A phenylalanine flanked by a lysine and two arginines gave this binding site its character: an aromatic ring in positively charged surroundings. It belonged to the target, an HTH tetR-type domain-containing protein from Actinomycetes.

Target sequence: MTAAPNSSLRERKKRRTRQALIDTALELFTRRGFGGVTLDELCEEVEVSKRTFFRTFTSKEDVAMAPDQDLWRAFLEELETAEPDGLPVVELGRDALLAALERMDDEGWARRMLLSRRLAERTPSMGAHGLQFCEATTQEALAILHRRFGLGAPGDLRPRLAVDMLVAAFHGALASWVARADGADAAVGAARTEPPTAGELADRLREAVAALPASLALTAASG

The 87-residue starting binder: FSLVYQGQQILALAENFYQYMVDEGELTPRQTAGLDKIIEKIREVLAALEAVTGDEAKKQALFDRIQAILDMILDGDGNDEAAAAKL

Every structure and every effect on binding described here came from computation, and none was measured.

In the starting model, the binder's Leu13, Asn16, Phe17 and Leu74 gathered around that ring, target Phe54. Binder Tyr20 hydrogen-bonded to target Asp40 and Lys50, while the binder's third helix met target Arg51 and Arg55. At a second patch, binder Phe1 and Tyr5 both rested against target Ala136. Each step below mutated the template, meaning the best binder up to that point.

## Step 1: positions 5 and 74

Placed in the template, p.Tyr5Leu and p.Leu74Gln shifted predicted binding sharply for the worse. No reliable pose emerged. The mutations removed a first-helix ring from target Ala136 and put a polar amide where leucine had covered target Phe54 and Arg55. Weakening both patches at once may have been too much, and the starting binder remained the template.

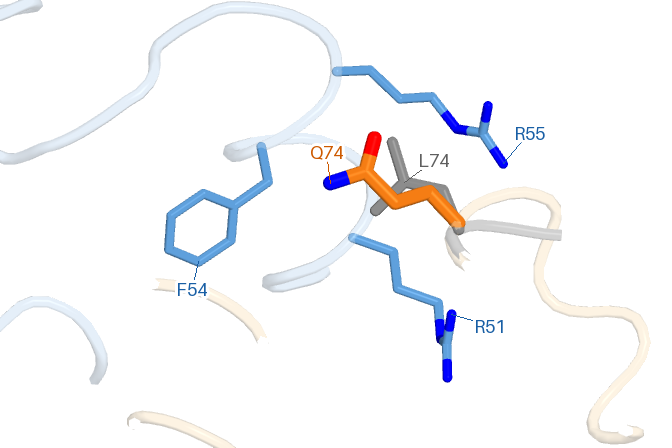
The p.Leu74Gln mutation, overlaid on the earlier pose, with the old side chain gray, the new one orange, and target Arg51, Phe54 and Arg55 blue. These views use one predicted model apiece and draw its polar contacts as dashes; the discussion ignores those that don't recur across predictions.

## Step 2: positions 5 and 9

The p.Tyr5Val and p.Gln9Ser variant was predicted to be less able to bind, and was set aside. Valine lost tyrosine's contact with target Ala136, and serine lost glutamine's faint touch on target Thr58 and Gln132. Both were probably too short to reach. Binder Asn16, Tyr20 and Leu74 also gave up hydrogen bonds, which a new salt bridge from binder Asp80 to target Arg51 apparently did not offset.

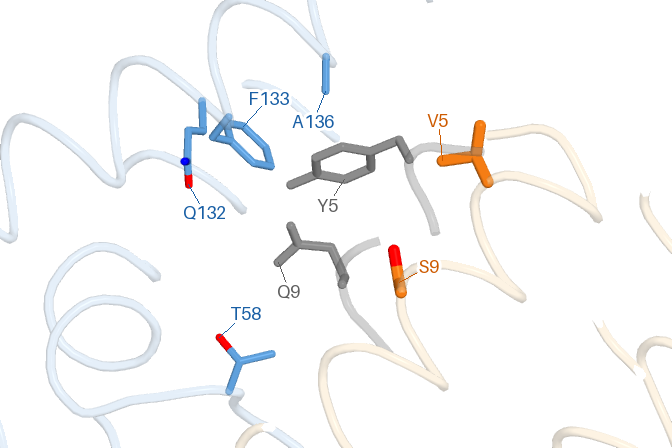
The p.Tyr5Val and p.Gln9Ser mutations, with target Thr58, Gln132, Phe133 and Ala136.

## Step 3: positions 13 and 20

Carrying p.Leu13Thr and p.Tyr20Asp, the binder was expected to bind far more strongly than the template. On the first helix, threonine kept leucine's packing against target Phe54 and Thr58. Aspartate traded tyrosine's hydrogen bonds for a salt bridge to target Lys50, and binder Glu26, in a nearby loop, paired with the same lysine.

Both acids sat close to target Asp40, but attraction to the lysine plausibly outweighed that repulsion. Neither mutation was tried alone, so the credit stayed with the pair, which went forward in the new template.

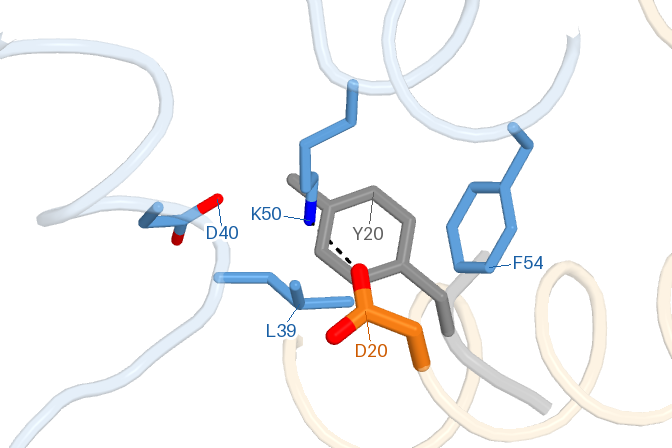
The p.Tyr20Asp mutation, with target Leu39, Asp40, Lys50 and Phe54.

## Step 4: positions 5 and 74

Modeling suggested that p.Tyr5Leu with p.Leu74Lys greatly loosened binding, so the template stood. The variant could not be placed with confidence. Lysine would have brought a positive charge up to target Arg51 and Arg55, a likely source of repulsion, though losing tyrosine from target Ala136 may also have mattered.

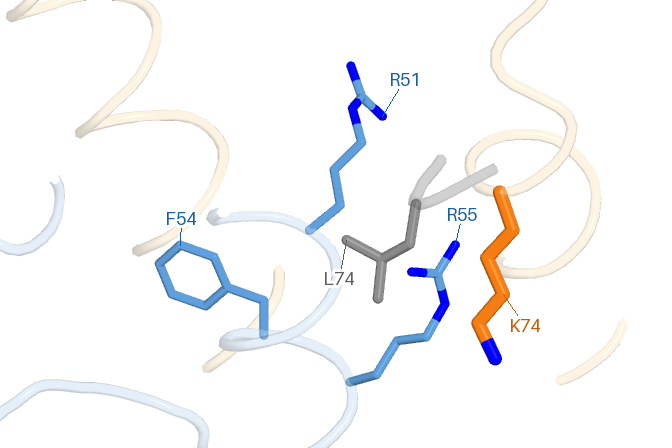
The p.Leu74Lys mutation, overlaid on the earlier pose beside target Arg51, Phe54 and Arg55.

## Step 5: positions 13 and 74

For p.Thr13Tyr with p.Leu74Gln, the computed result was a large loss of binding, and neither was kept. Both original residues had leaned on target Phe54. A bulky tyrosine may have crowded that ring while glutamine offered it a poorer nonpolar partner, but there was no trustworthy pose to check this against.

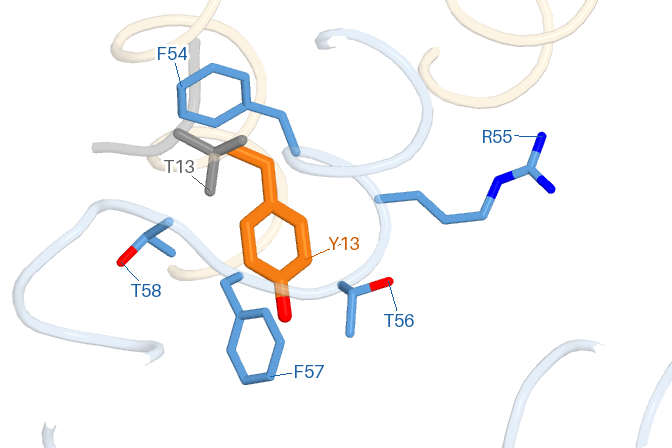
The p.Thr13Tyr mutation, with the target stretch from Phe54 to Thr58.

## Step 6: positions 1 and 5

Introducing p.Phe1Arg and p.Tyr5Met moved predicted binding steeply downward, and the pair was dropped. At the binder's N-terminus, Phe1 had nestled among target Leu76, Phe133, Ala136 and Thr137. Arginine left that largely nonpolar surface and only grazed target Gln139. Methionine still reached target Ala136 and added Gln139, making the missing phenylalanine the likelier, though unproven, cause.

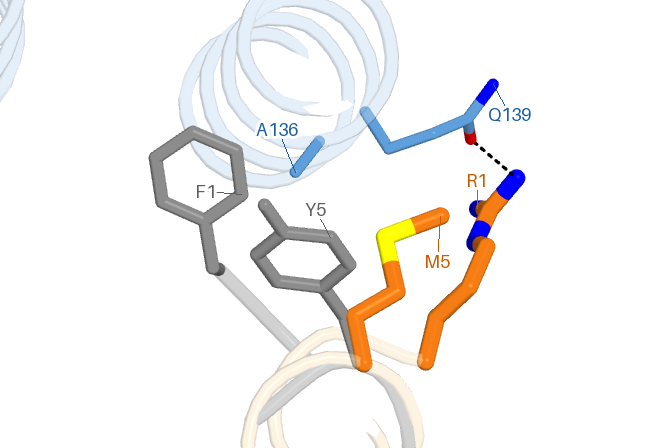
The p.Phe1Arg and p.Tyr5Met mutations near target Ala136 and Gln139, with the old binder overlaid on the new pose.

## Step 7: positions 17 and 24

The p.Phe17Lys and p.Glu24Arg variant was modeled as less able to bind, and went no further. Lysine kept phenylalanine's contact with target Phe54 but not with Arg51. Farther along the first helix, arginine turned a like-charge encounter with target Asp40 into a salt bridge. However, it also lay against target Lys50, which lost its bridge to binder Glu26. Satisfying one charge may have come at its neighbor's expense.

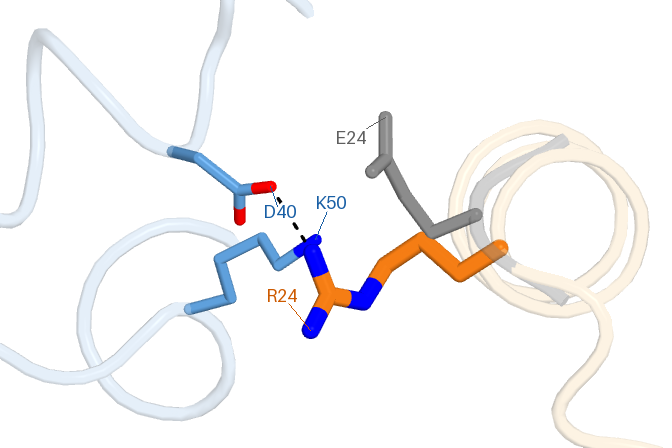
The p.Glu24Arg mutation, with target Asp40 and Lys50.

## Step 8: positions 17 and 76

With p.Phe17Leu and p.Gly76Glu, the binder was predicted to be weaker than the template, which stayed in place. Leucine touched target Phe54 but no longer Arg51. The loop glycine had skimmed that arginine, yet glutamate found no lasting partner. Binder Leu74 also lost its backbone hydrogen bond to target Arg51, and binder Asp75 its salt bridge to target Arg55, suggesting a disturbed fit around the arginines.

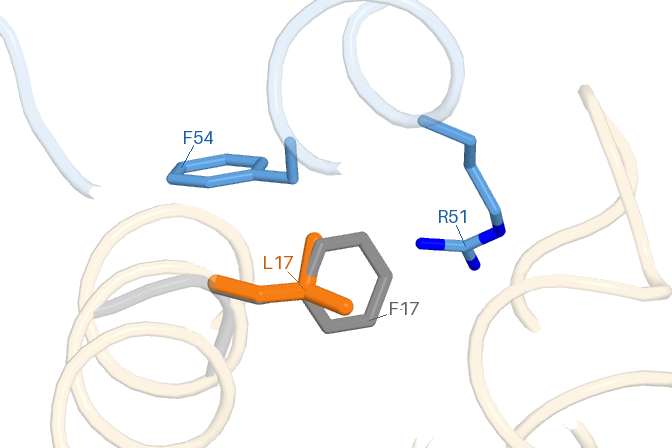
The p.Phe17Leu mutation, with target Arg51 and Phe54.

## Step 9: positions 9 and 12

The modeled complex suggested that p.Gln9Met and p.Ala12Gln left binding about unchanged, and they were not adopted. Methionine brushed target Thr58 and Gln132 as lightly as glutamine had. The binder's new Gln12 went from alanine's slight contact with target Thr58 to a hydrogen bond with target Gln132. Such a bond may earn little when it merely replaces bonds to water.

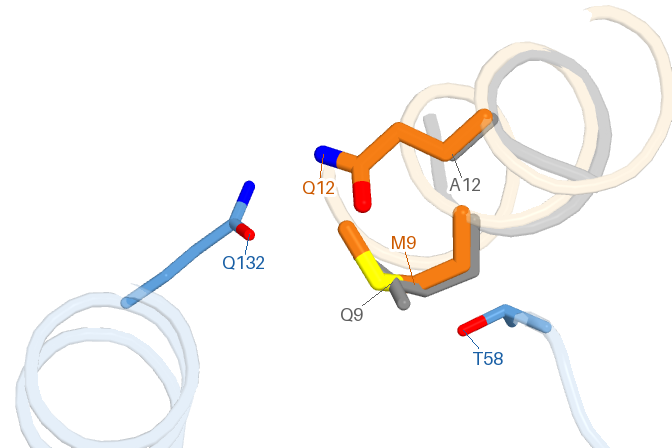
The p.Gln9Met and p.Ala12Gln mutations, with target Thr58 and Gln132.

## Step 10: positions 1 and 74

For p.Phe1Tyr with p.Leu74Phe, predicted binding showed a loss, so the template held. Tyrosine preserved the N-terminal packing and added hydrogen bonds to target Thr137 and, through the backbone, Glu140. Binder Phe74 lay against target Arg51, Phe54 and Arg55 but lacked leucine's backbone hydrogen bond to Arg51. With so much kept or gained, the contacts did not readily explain the result.

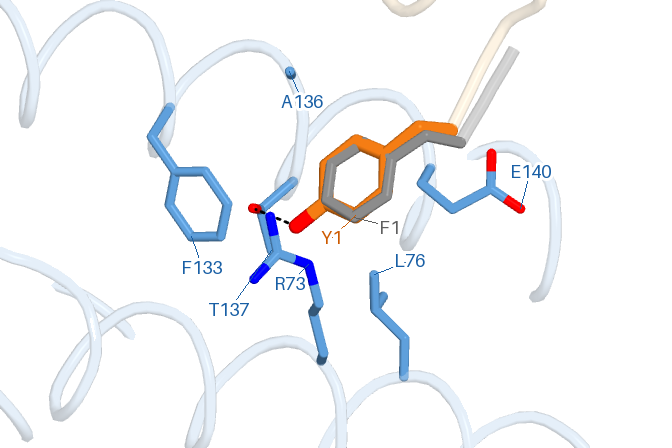
The p.Phe1Tyr mutation, with target Arg73, Leu76, Phe133, Ala136, Thr137 and Glu140.

## Step 11: positions 24 and 74

In the template, p.Glu24Asp and p.Leu74His had a strongly unfavorable effect on computed binding and were discarded. Aspartate remained near target Asp40 but gained a salt bridge to target Lys50. Histidine retained only the packing against target Arg55, losing Phe54 and the backbone hydrogen bonds to both arginines. Those losses probably outweighed the new bridge.

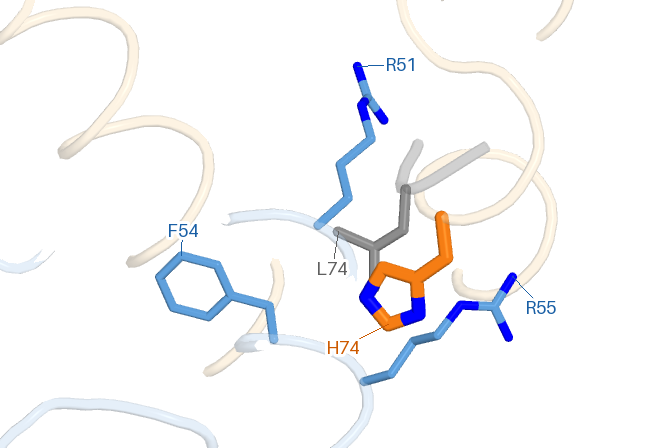
The p.Leu74His mutation, with target Arg51, Phe54 and Arg55.

## Step 12: positions 1 and 17

The p.Phe1Leu and p.Phe17Glu variant was expected to be far less able to bind, and was not retained. It yielded no dependable pose. One ring had been taken from the patch around target Phe133 and another from target Phe54. A smaller leucine and a charged glutamate presumably could not replace that much nonpolar surface, even with target Arg51 available to the acid.

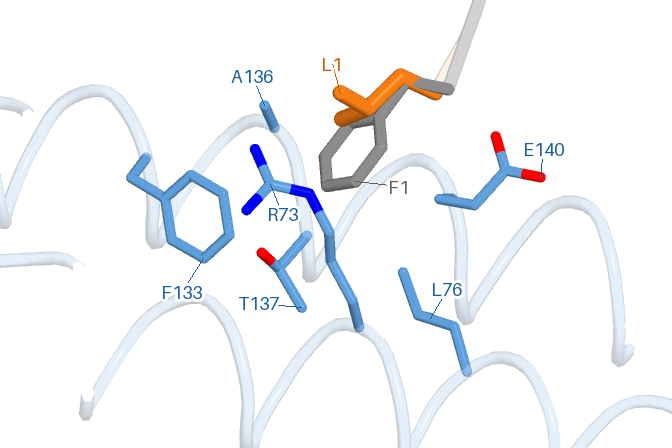
The p.Phe1Leu mutation, overlaid on the earlier pose among target residues including Leu76, Phe133, Ala136 and Thr137.

## Step 13: positions 17 and 74

Carrying p.Phe17Ser and p.Leu74Lys, the binder was predicted to be much weaker, and the template was unchanged. Its position on the target was uncertain. Chemically, the mutations stripped two hydrophobic partners from target Phe54 and added positive charge beside the target's arginines, either of which could have contributed.

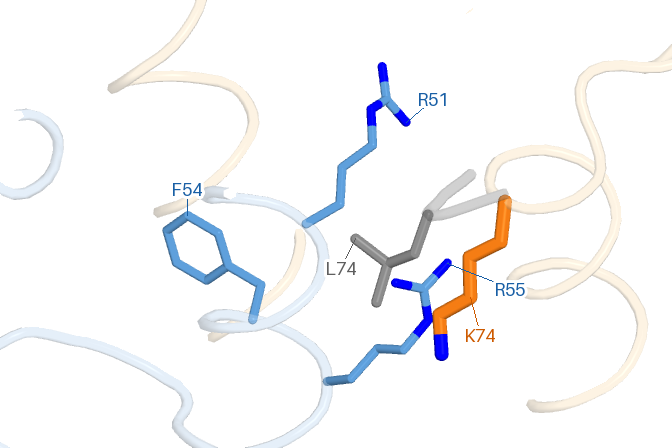
The p.Leu74Lys mutation, superposed on the earlier pose with target Arg51, Phe54 and Arg55.

## Step 14: positions 24 and 80

The model suggested that p.Glu24Ser and p.Asp80Tyr tightened binding. Glutamate had held a negative charge near target Asp40, whereas the small, neutral serine made only glancing contact with Asp40 and Lys50. On the fourth helix, aspartate had lacked a consistent partner, while tyrosine hydrogen-bonded to target Arg51. Binder Asp20 also settled against target Leu39.

Reduced repulsion and the added contacts could each have helped. Both mutations were carried into the new template.

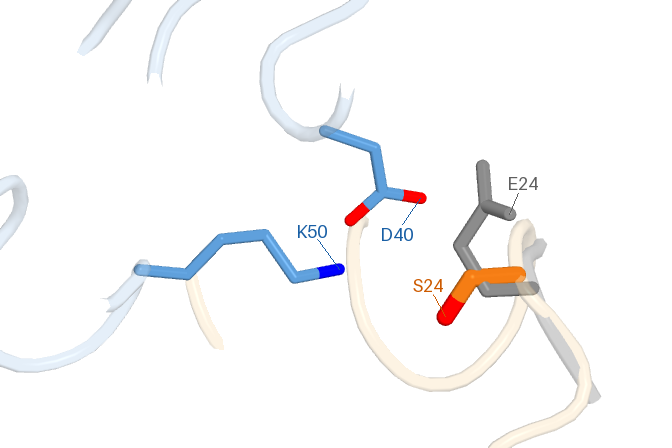
The p.Glu24Ser mutation, with target Asp40 and Lys50.

## Step 15: positions 20 and 34

For p.Asp20Glu with p.Gly34Ala, computed binding was roughly level with the template, which was kept. Glutamate reproduced aspartate's salt bridge to target Lys50 and its packing against target Leu39, Lys50 and Phe54, suggesting that either acid suited this spot. Position 34, on the second helix, made no sustained contact before or after. Binder Leu74 lost its backbone hydrogen bond to target Arg51 with no evident net cost.

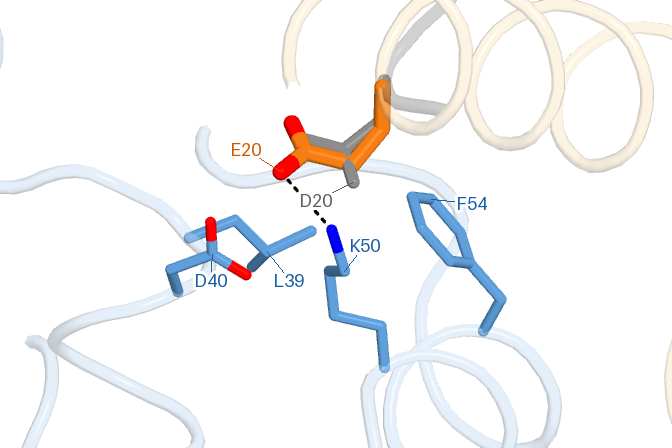
The p.Asp20Glu mutation, with target Leu39, Asp40, Lys50 and Phe54.

## Step 16: positions 24 and 74

Adding p.Ser24Thr and p.Leu74Arg pushed predicted binding far below that of the template, and neither was taken forward. Threonine, like serine, scarcely met the target. Arginine kept leucine's backbone hydrogen bonds, but it bonded to the backbone of target Phe54 instead of packing against that residue, and set its charge beside target Arg55. Binder Ile73 and Gly76 lost their backbone bonds to target Arg51. Repulsion and poorer packing seemed the likeliest explanation.

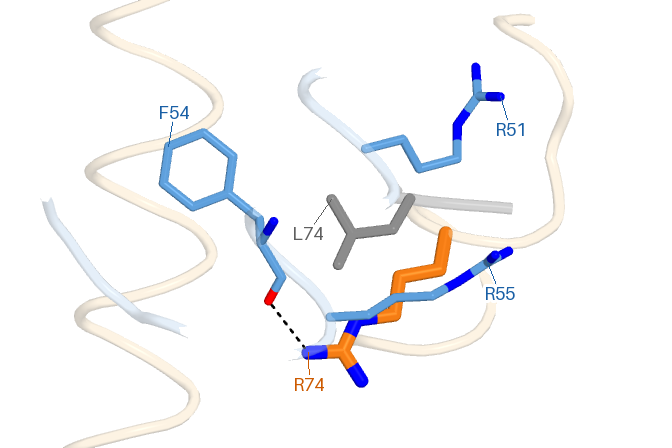
The p.Leu74Arg mutation, with target Arg51, Phe54 and Arg55.

## Step 17: positions 5 and 74

The p.Tyr5Met and p.Leu74Met variant was computed to be much less able to bind, and was left behind. Binder Met5 still met target Ala136, and binder Met74 still covered target Phe54 and Arg55. Backbone hydrogen bonds from binder positions 73 and 74 to target Arg51 disappeared, as did the contact between binder Asp20 and target Leu39. Shape may have mattered beyond hydrophobicity, although these changes only partly accounted for so large a drop.

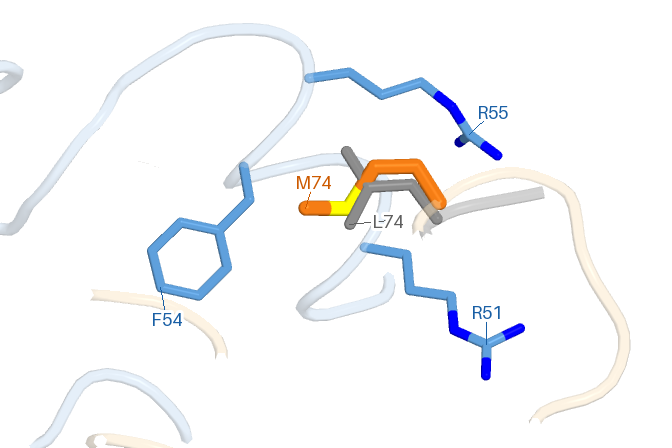
The p.Leu74Met mutation, with target Arg51, Phe54 and Arg55.

## Step 18: positions 24 and 80

With p.Ser24Arg and p.Tyr80Asp, the binder was expected to be far weaker, and the template was retained. As in step 7, arginine bridged to target Asp40 while sitting near the like charge of target Lys50. Restoring aspartate at position 80 removed the hydrogen bond to target Arg51, and binder Asp20 slipped off target Leu39 and Phe54. The new salt bridge apparently could not pay for these changes.

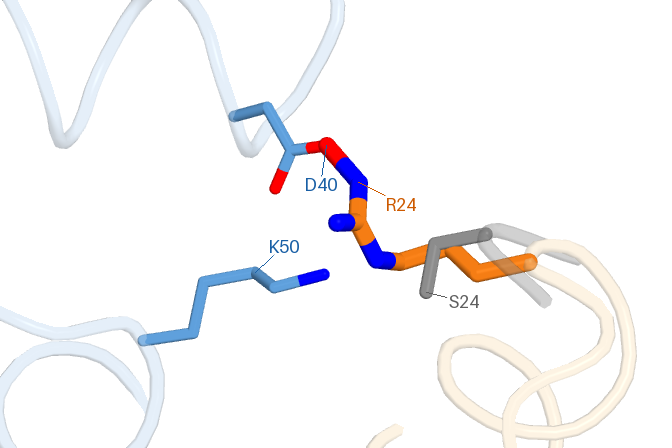
The p.Ser24Arg mutation, with target Asp40 and Lys50.

## What the predictions favored

The best design was the one from step 14, carrying p.Leu13Thr, p.Tyr20Asp, p.Glu24Ser and p.Asp80Tyr. Its predicted binding was far better than that of the start, and its interface was modeled with confidence.

Final sequence: FSLVYQGQQILATAENFYQDMVDSGELTPRQTAGLDKIIEKIREVLAALEAVTGDEAKKQALFDRIQAILDMILDGDGNYEAAAAKL

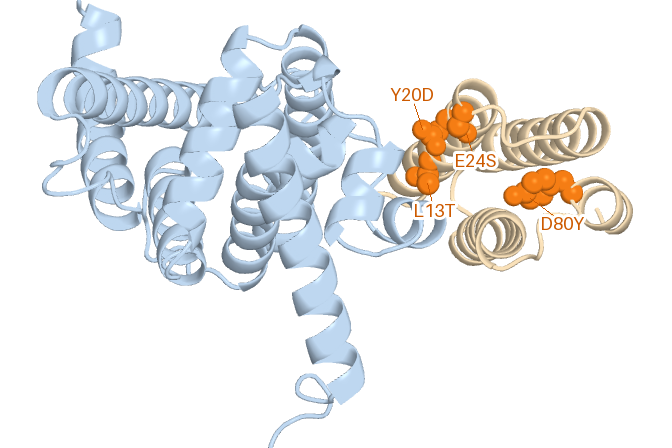
The whole final complex, with the target pale blue, the binder pale orange, and side chains that differ from the start as orange spheres.

Because mutations came in pairs, the preferences at single positions remained inferences. Around target Phe54, the predictions favored a close-fitting cluster of binder Thr13, Asn16, Phe17 and Leu74. Every variant that replaced Phe17 or Leu74 fared worse, even when the substitute was hydrophobic. The same held for binder Phe1 and Tyr5, the aromatic pair at the patch around target Ala136.

For the target's positive charges, the predictions favored an acid at binder position 20, joined by Glu26, facing target Lys50, and binder Asp75 facing target Arg55. Target Arg51 was held by hydrogen bonds with binder Tyr80 and the backbone of binder Ile73, Leu74 and Gly76. Beside target Asp40, the best design had a small, neutral serine at position 24.

The predictions argued against positive side chains at binder positions 1, 17, 24 and 74, and against giving up well-fitted nonpolar packing for an extra hydrogen bond or salt bridge.